Minibinder recognition of an MmcB family DNA repair protein

The target is an MmcB family DNA repair protein from Algihabitans, possibly one domain of it.

Target sequence: MRSSRQRHGLGAANETAPSLASNVTDHCDQPLTANRLTQEVTRGVARLFDAMGFASLPEVPLANGRRLDLLALGEGGALWAVEIKTSIADFRGDRKWPDYLEFCERLYFAVPLDFPQDILPMEQGLIVADAYDARILRNPGDRKLPAARRKALTLRFARLAAKRLLYGQPGYGQAG

The site centres on a strand running through target A134, R135, I136, L137 and R138. Around it lie loop residues L113, Y132 and D133, a helix bearing R47, L48, A51 and M52, and a helical stretch with Q117 and D118. The binder has 63 residues and meets this surface with two helices, two strands and a loop.

Starting design: MDEERRESQRRFAKAFYRVAKRQIANGRLPEDEKFPAVTPDGELLKLTNKEYLEYLKEYLRRR

In silico complex, binder last:
Amino acid sequence: MRSSRQRHGLGAANETAPSLASNVTDHCDQPLTANRLTQEVTRGVARLFDAMGFASLPEVPLANGRRLDLLALGEGGALWAVEIKTSIADFRGDRKWPDYLEFCERLYFAVPLDFPQDILPMEQGLIVADAYDARILRNPGDRKLPAARRKALTLRFARLAAKRLLYGQPGYGQAG
Amino acid sequence: MDEERRESQRRFAKAFYRVAKRQIANGRLPEDEKFPAVTPDGELLKLTNKEYLEYLKEYLRRR
């Protein structure tokens, strides 16, 4: 039985929220703006790393079930991780970034130019970027990566790159 | 094409200069360590944060 309160709240029927704190599909899904800014920062960082002789891949699944925003592979086998933060809420709501430390020799936070950098941990690296340019402002301390972990992650990087190339990922930045 | 790229580079430089100058003054960024910087011509240089700010100051003066 429908109540008059439901009718009052329904200017458009497809606005019926599924229920709770999660805005699934019916509530003005706004991750596109944050997703776009993340893509722009990723592109700027990837371009900087390319100039430095690093290959990089976005959205890398790790063995612990997490997904890293960007993984960079250097000529000598260096494995550097980048986590992209585009807002204060993005950083303060993220309790998972320490889980990436065991999968890299360096972790950088990469942020847009207007991000309040002071909230970021001083022990990690810092990159600022937009869609075209990026700059490392601070390096982290180097961490040791066990040889078995390095080998596994390098193989994961290579296999992921080959798979993405095979399935035709248009606009994937490494072709251009 | 080059004009659009240069305008983007100038916007980046202007915003970066403002933010980084404050961060260096507050002791939040290292002053002596060198970091990669890509010039508008695509050359990779290694500059301290202070050297990079001086580069940007000169770059922004050119018009």
């Amino acid at each position: 039985m429908r109540s008059s309160r439901q009718r009052h709240g329904l200017g458009a029927a497809n606005e019926t929220a599924p229920s709770l704190a999660s805005n699934v599909t019916d509530h003005c899904d706004q991750p596109l703006t944050a997703n776009r800014l993340t893509q722009e920062v990723t592109r700027g960082v990837a371009r900087l790393f390319d100039a430095m002789g690093f290959a990089s891949l976005p959205e890398v699944p790790l063995a612990n079930g997490r997904r890293l925003d960007l993984l960079a592979l250097g000529e000598g086998g260096a494995l550097w991780a980048v986590e992209i933060k585009t807002s204060i809420a993005d950083f303060r709501g993220d309790r998972k970034w320490p889980d990436y430390l065991e999968f890299c020799e360096r972790l950088y936070f990469a942020v847009p130019l207007d991000f309040p950098q002071d909230i970021l941990p001083m022990e990690q690296g810092l990159i600022v970027a937009d869609a075209y340019d990026a700059r490392i402002l601070r390096n982290p301390g180097d961490r040791k990566l066990p040889a078995a972990r390095r080998k596994a992650l390098t193989l994961r990087f290579a296999r992921l790159a080959a798979k993405r190339l095979l399935y035709g990922q248009p606009g994937y930045g490494q072709a251009g | 094409m080059d004009e659009e790229r240069r305008e983007s580079q100038r916007r980046f430089a202007k915003a970066f200069y403002r933010v980084a100058k404050r961060q260096i003054a507050n002791g939040r960024l290292p002053e002596d360590e060198k970091f990669p910087a890509v010039t508008p011509d695509g050359e990779l240089l290694k500059l301290t944060n202070k050297e990079y700010l001086e580069y940007l100051k000169e770059y922004l003066r050119r018009r």

Nothing here is measured in a laboratory: structures and outcomes alike are computed predictions. Each mutant is built on and compared with the reference, the best design so far, and every swap is in the binder.

1. F35->L with A37->S, both in the first strand, is predicted to boost binding greatly. L35 keeps target I136 and L137, gives up R138 and N139, and adds a backbone hydrogen bond to R135, against which S37 now packs. Binder P36 gains a backbone hydrogen bond with target I136, and binder V38 reaches target R47 and L48. The strand probably seats better, though neither swap can be credited alone. This mutant becomes the reference.

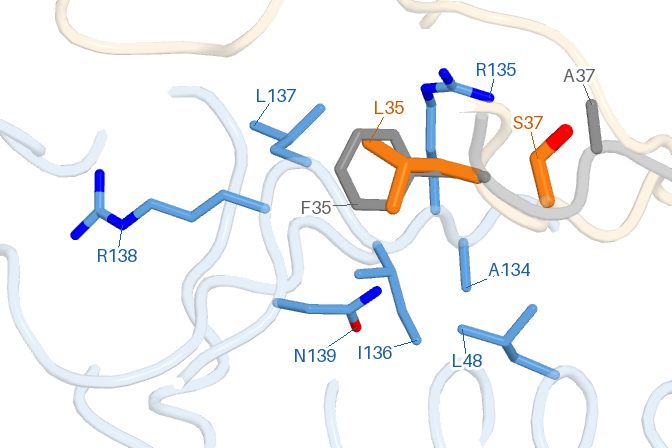
F35->L and A37->S beside target R135 to N139, with old side chains gray, new ones orange and target residues blue. In every panel, a dashed line is a polar contact in that particular model; the text counts only contacts that most of the models share.

2. A15->V in the first helix with P36->A in the first strand scores level with the reference. Valine touches target L113 as alanine does. A36 loses packing on target I136 but keeps the backbone hydrogen bond to it and the contact with M52, so the proline ring seems dispensable.

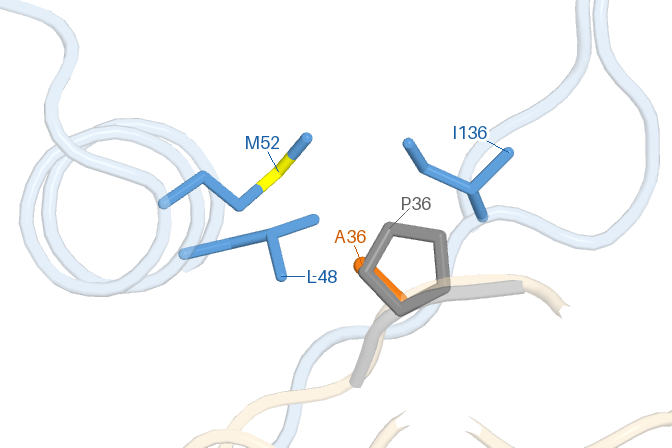
P36->A with target L48, M52 and I136.

3. V38->I in the first strand and Y52->F in the second helix leave predicted affinity unchanged. Isoleucine, β-branched like valine, loses target A51 but retains R47, L48 and the backbone pairing with A134. F52 still lies against target R135, apparently without needing a hydroxyl.

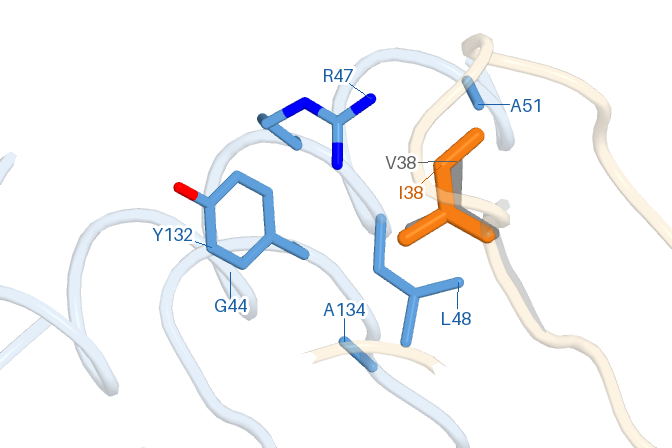
V38->I with target R47, L48, A51 and A134.

4. The first-strand pair S37->I and V38->L is expected to reduce affinity. I37 still packs on target R135, but L38 loses R47 and A134. Two backbone hydrogen bonds disappear, from binder 38 to target A134 and from binder 36 to target I136. Disturbed strand pairing is the likely cost, and either swap could cause it.

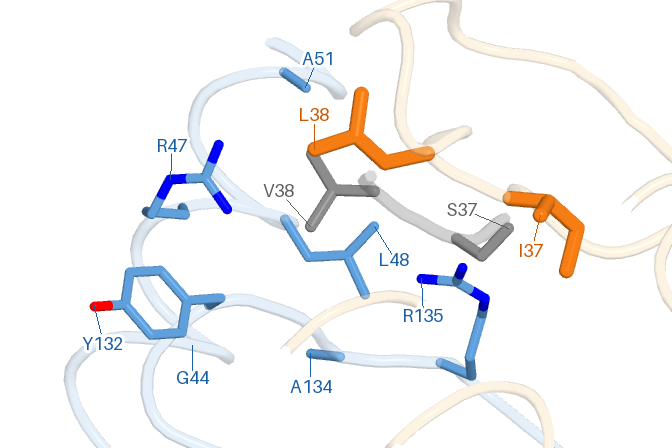
S37->I and V38->L with target R47, L48, A134 and R135.

5. Q9->H, in the first helix, is expected to enhance affinity. Glutamine only grazes target D133, whereas histidine packs against it and forms a hydrogen bond. The rigid ring plausibly holds a donor where the carboxylate can use it. H9 is carried forward, making this mutant the reference.

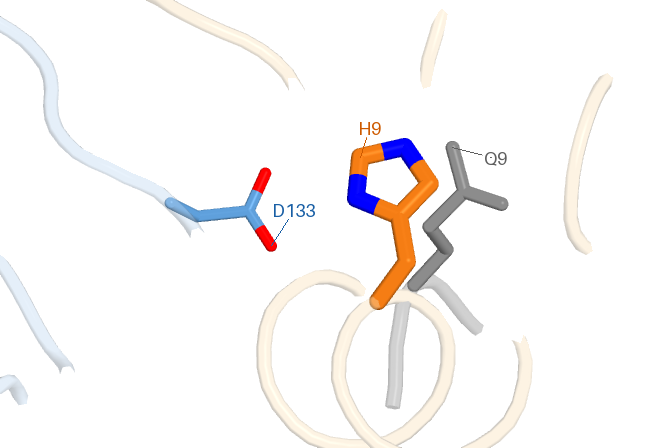
Q9->H with target D133.

6. With L29->H in the loop after the first helix, predicted binding holds steady. Histidine preserves leucine's packing on target L137 and adds hydrogen bonds to Q117 and R138. Such bonds may merely replace those made with water.

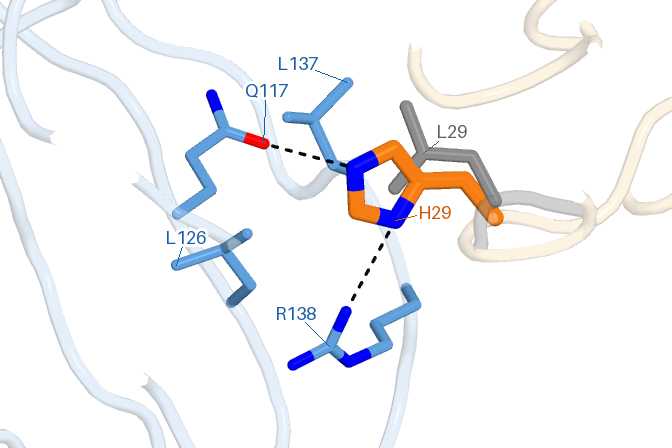
L29->H with target Q117, L137 and R138.

7. R28->A, in the same loop, scores about the same as the reference. Arginine's salt bridge and hydrogen bond to target D118 vanish, as does packing on D118 and M122, while the backbone hydrogen bond to R138 survives. Relief of repulsion from target R138 may offset the losses.

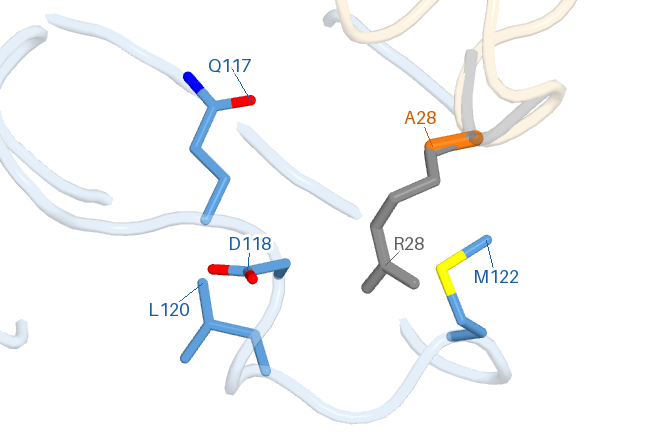
R28->A with target Q117, D118 and M122.

8. R10->L in the first helix and E33->A in the loop make no appreciable difference to predicted affinity. Neither side chain at binder position 10 touches the target consistently. Alanine removes the glutamate's hydrogen bond to target N139, which appears to contribute little.

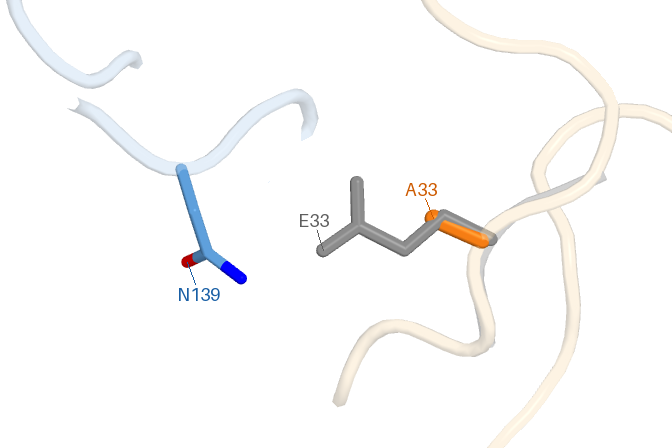
E33->A with target N139.

9. The second-helix swap N49->H is predicted to be neutral. Histidine reproduces asparagine's hydrogen bonds to target R135 and the L137 backbone, and adds packing on L137. It seems an equivalent polar partner.

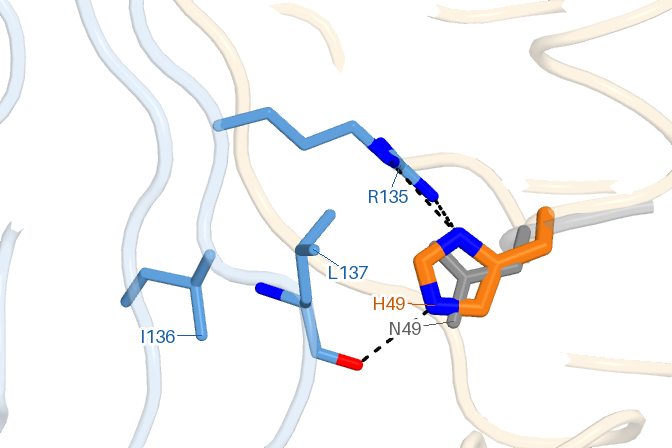
N49->H with target R135, I136 and L137.

10. L44->N, in the second strand, scores on a par with the reference. Leucine packs on target A51 and M52; asparagine leaves M52 but stays on A51 and hydrogen bonds to its backbone. The polar gain may balance the hydrophobic loss.

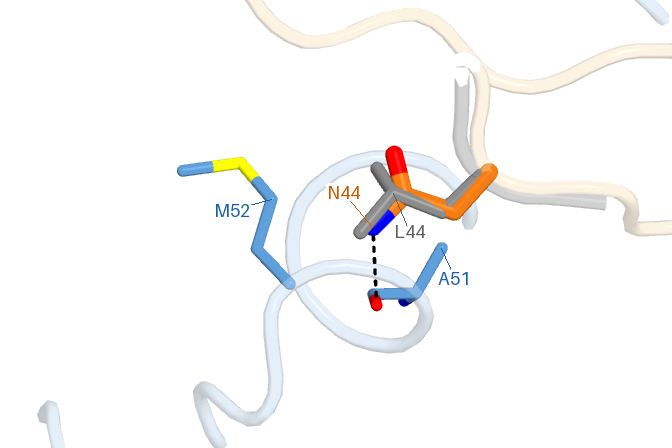
L44->N with target A51 and M52.

11. Predicted binding is unmoved by E4->I, early in the first helix. The glutamate's hydrogen bond to target Y132 is lost, but isoleucine still rests against that tyrosine, and this seems sufficient.

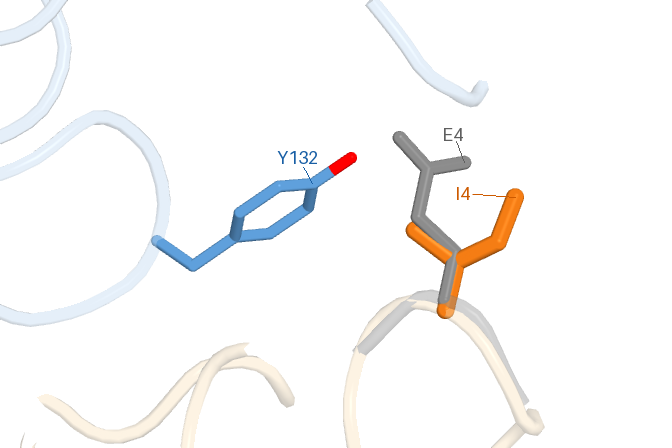
E4->I with target Y132.

12. L29->G in the loop with L35->M in the first strand is predicted to diminish binding. Glycine abandons target L137, and binder Q23 and R28 lose hydrogen bonds to target D118. Methionine keeps leucine's contacts and extends to target R138 and N139. A looser loop is a plausible cause, since L29 and H29 both cover target L137, but the two swaps are not separated.

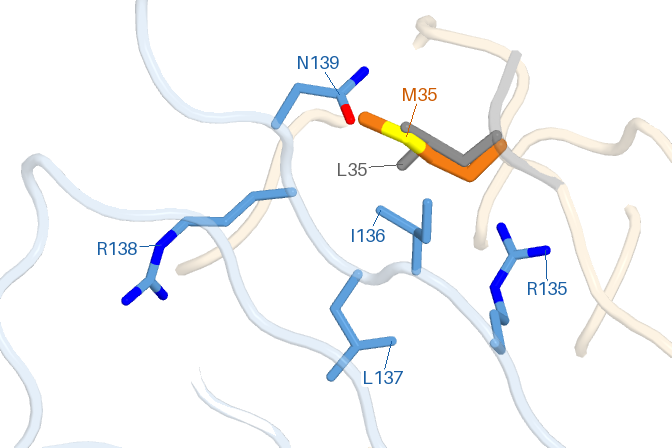
L35->M with target R135 to N139.

13. E7->L, in the first helix, is expected to leave affinity as it is. Neither residue makes lasting contact with the target, so the added hydrophobic surface presumably finds no partner.

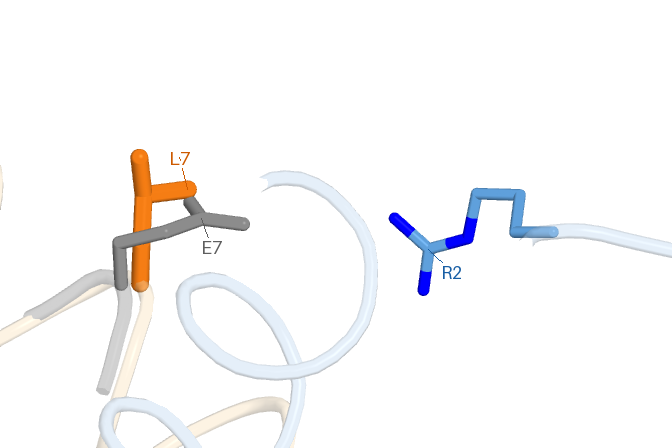
E7->L with target R2.

14. E3->R with E7->D, both in the first helix, scores alongside the reference. Neither position engages the target steadily before or after, which probably explains why even a charge reversal goes unnoticed.

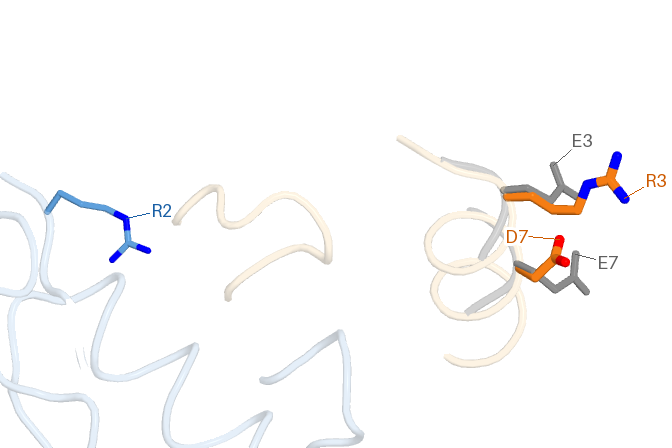
E3->R and E7->D with target R2.

15. For R5->L in the first helix, the prediction is no real change in binding. Leucine packs on target Y132 as arginine does, suggesting that the charge is unnecessary. Elsewhere, binder R22 gains a salt bridge to target D118, without net benefit.

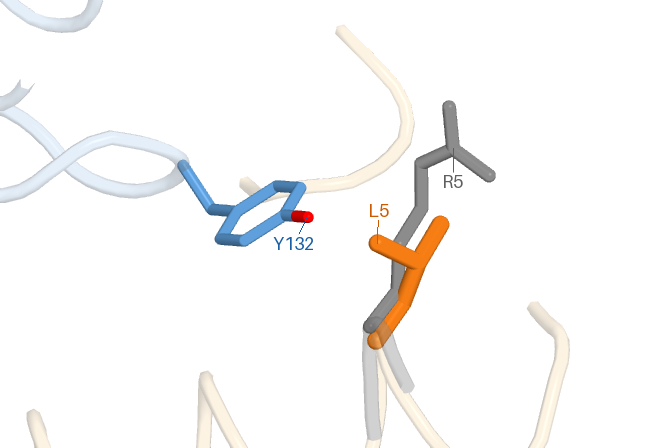
R5->L with target Y132.

16. H9->V, in the first helix, scores below the reference. Valine cannot hydrogen bond through its side chain and scarcely reaches target D133. Binder R5 trades target Y132 for a salt bridge with D133, and binder F16 loses target L113 and V128. As with glutamine, weak engagement of the aspartate from position 9 seems costly, and the helix may also shift.

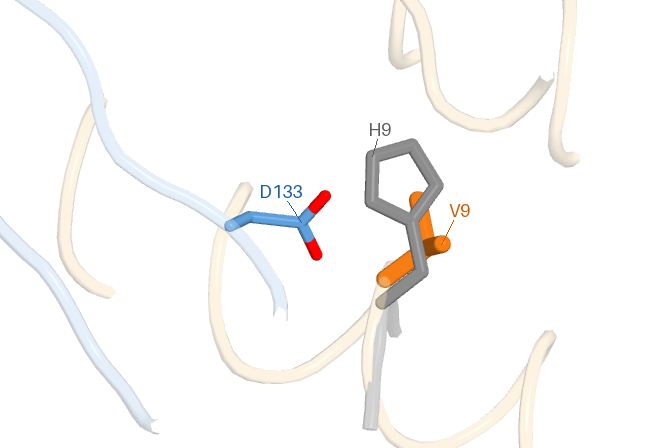
H9->V with target D133.

17. P36->R, in the first strand, neither raises nor lowers predicted affinity. Like alanine, arginine gives up packing on target I136 while keeping M52 and the backbone hydrogen bond with I136. The main chain appears to matter more here than the side chain.

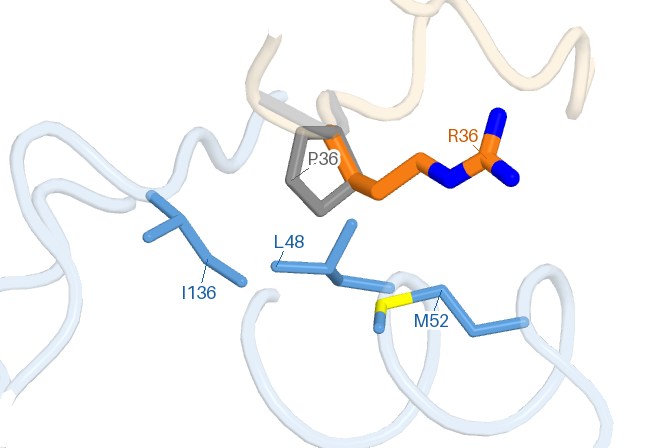
P36->R with target L48, M52 and I136.

18. G42->W, in the second strand, matches the reference in predicted binding. Glycine just brushes target R47 and A51, while tryptophan packs on both and on D50, to which it also hydrogen bonds. The contacts do not explain the lack of gain.

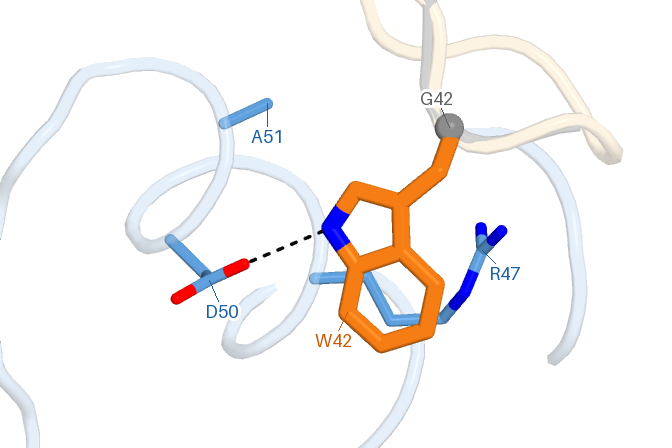
G42->W with target R47, D50 and A51.

19. L35->H, in the first strand, is expected to preserve affinity. Histidine retains the backbone hydrogen bond to target R135 and the packing on I136 and L137, and adds R138. A strictly hydrophobic side chain seems unnecessary while the strand stays in place.

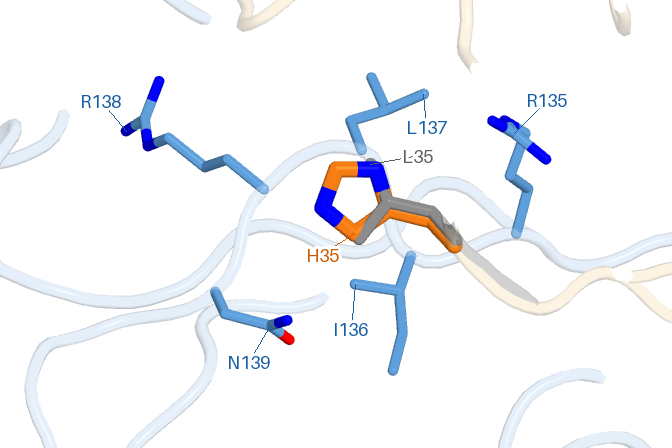
L35->H with target R135 to N139.

The best design overall is mutant 5, which carries Q9->H, F35->L and A37->S. It scores far above the starting design, and its interface is predicted with confidence.

Final design: MDEERRESHRRFAKAFYRVAKRQIANGRLPEDEKLPSVTPDGELLKLTNKEYLEYLKEYLRRR

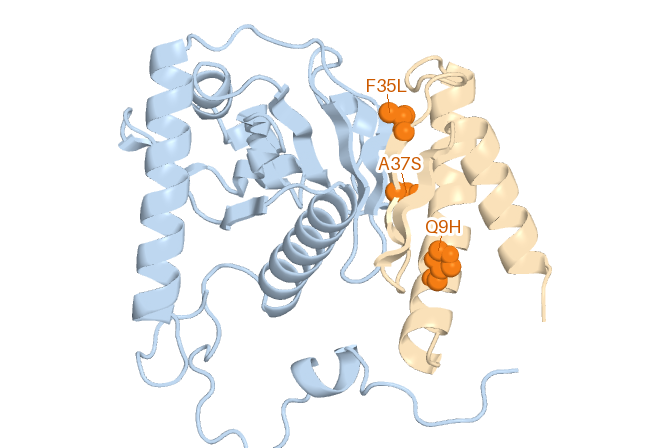
The whole final complex, with the target pale blue, the binder pale orange and side chains that differ from the start as orange spheres.

The predictions favor, above all, a binder strand at positions 35 to 38 that makes backbone hydrogen bonds with target A134, R135 and I136. Leucine or histidine suits binder 35, together with a small serine at 37. A β-branched valine or isoleucine at 38 fits against target R47 and L48, while 36 accepts varied side chains. The second preference is histidine at binder 9, hydrogen bonded to target D133.

Supporting contacts come from a side chain at binder 29 that covers target L137, a hydrogen-bonding residue at 49 and an aromatic ring at 52, the last two against target R135. Binder F12 and F16 pack on the hydrophobic surface around target L113, although neither is varied here.

The predictions disfavor valine or glutamine at binder 9, I37 combined with L38, and G29 combined with M35. Extra contacts from binder 29 or 42 bring no computed gain, nor do the swaps tried at binder 3, 7 and 10, which lack steady contact with the target.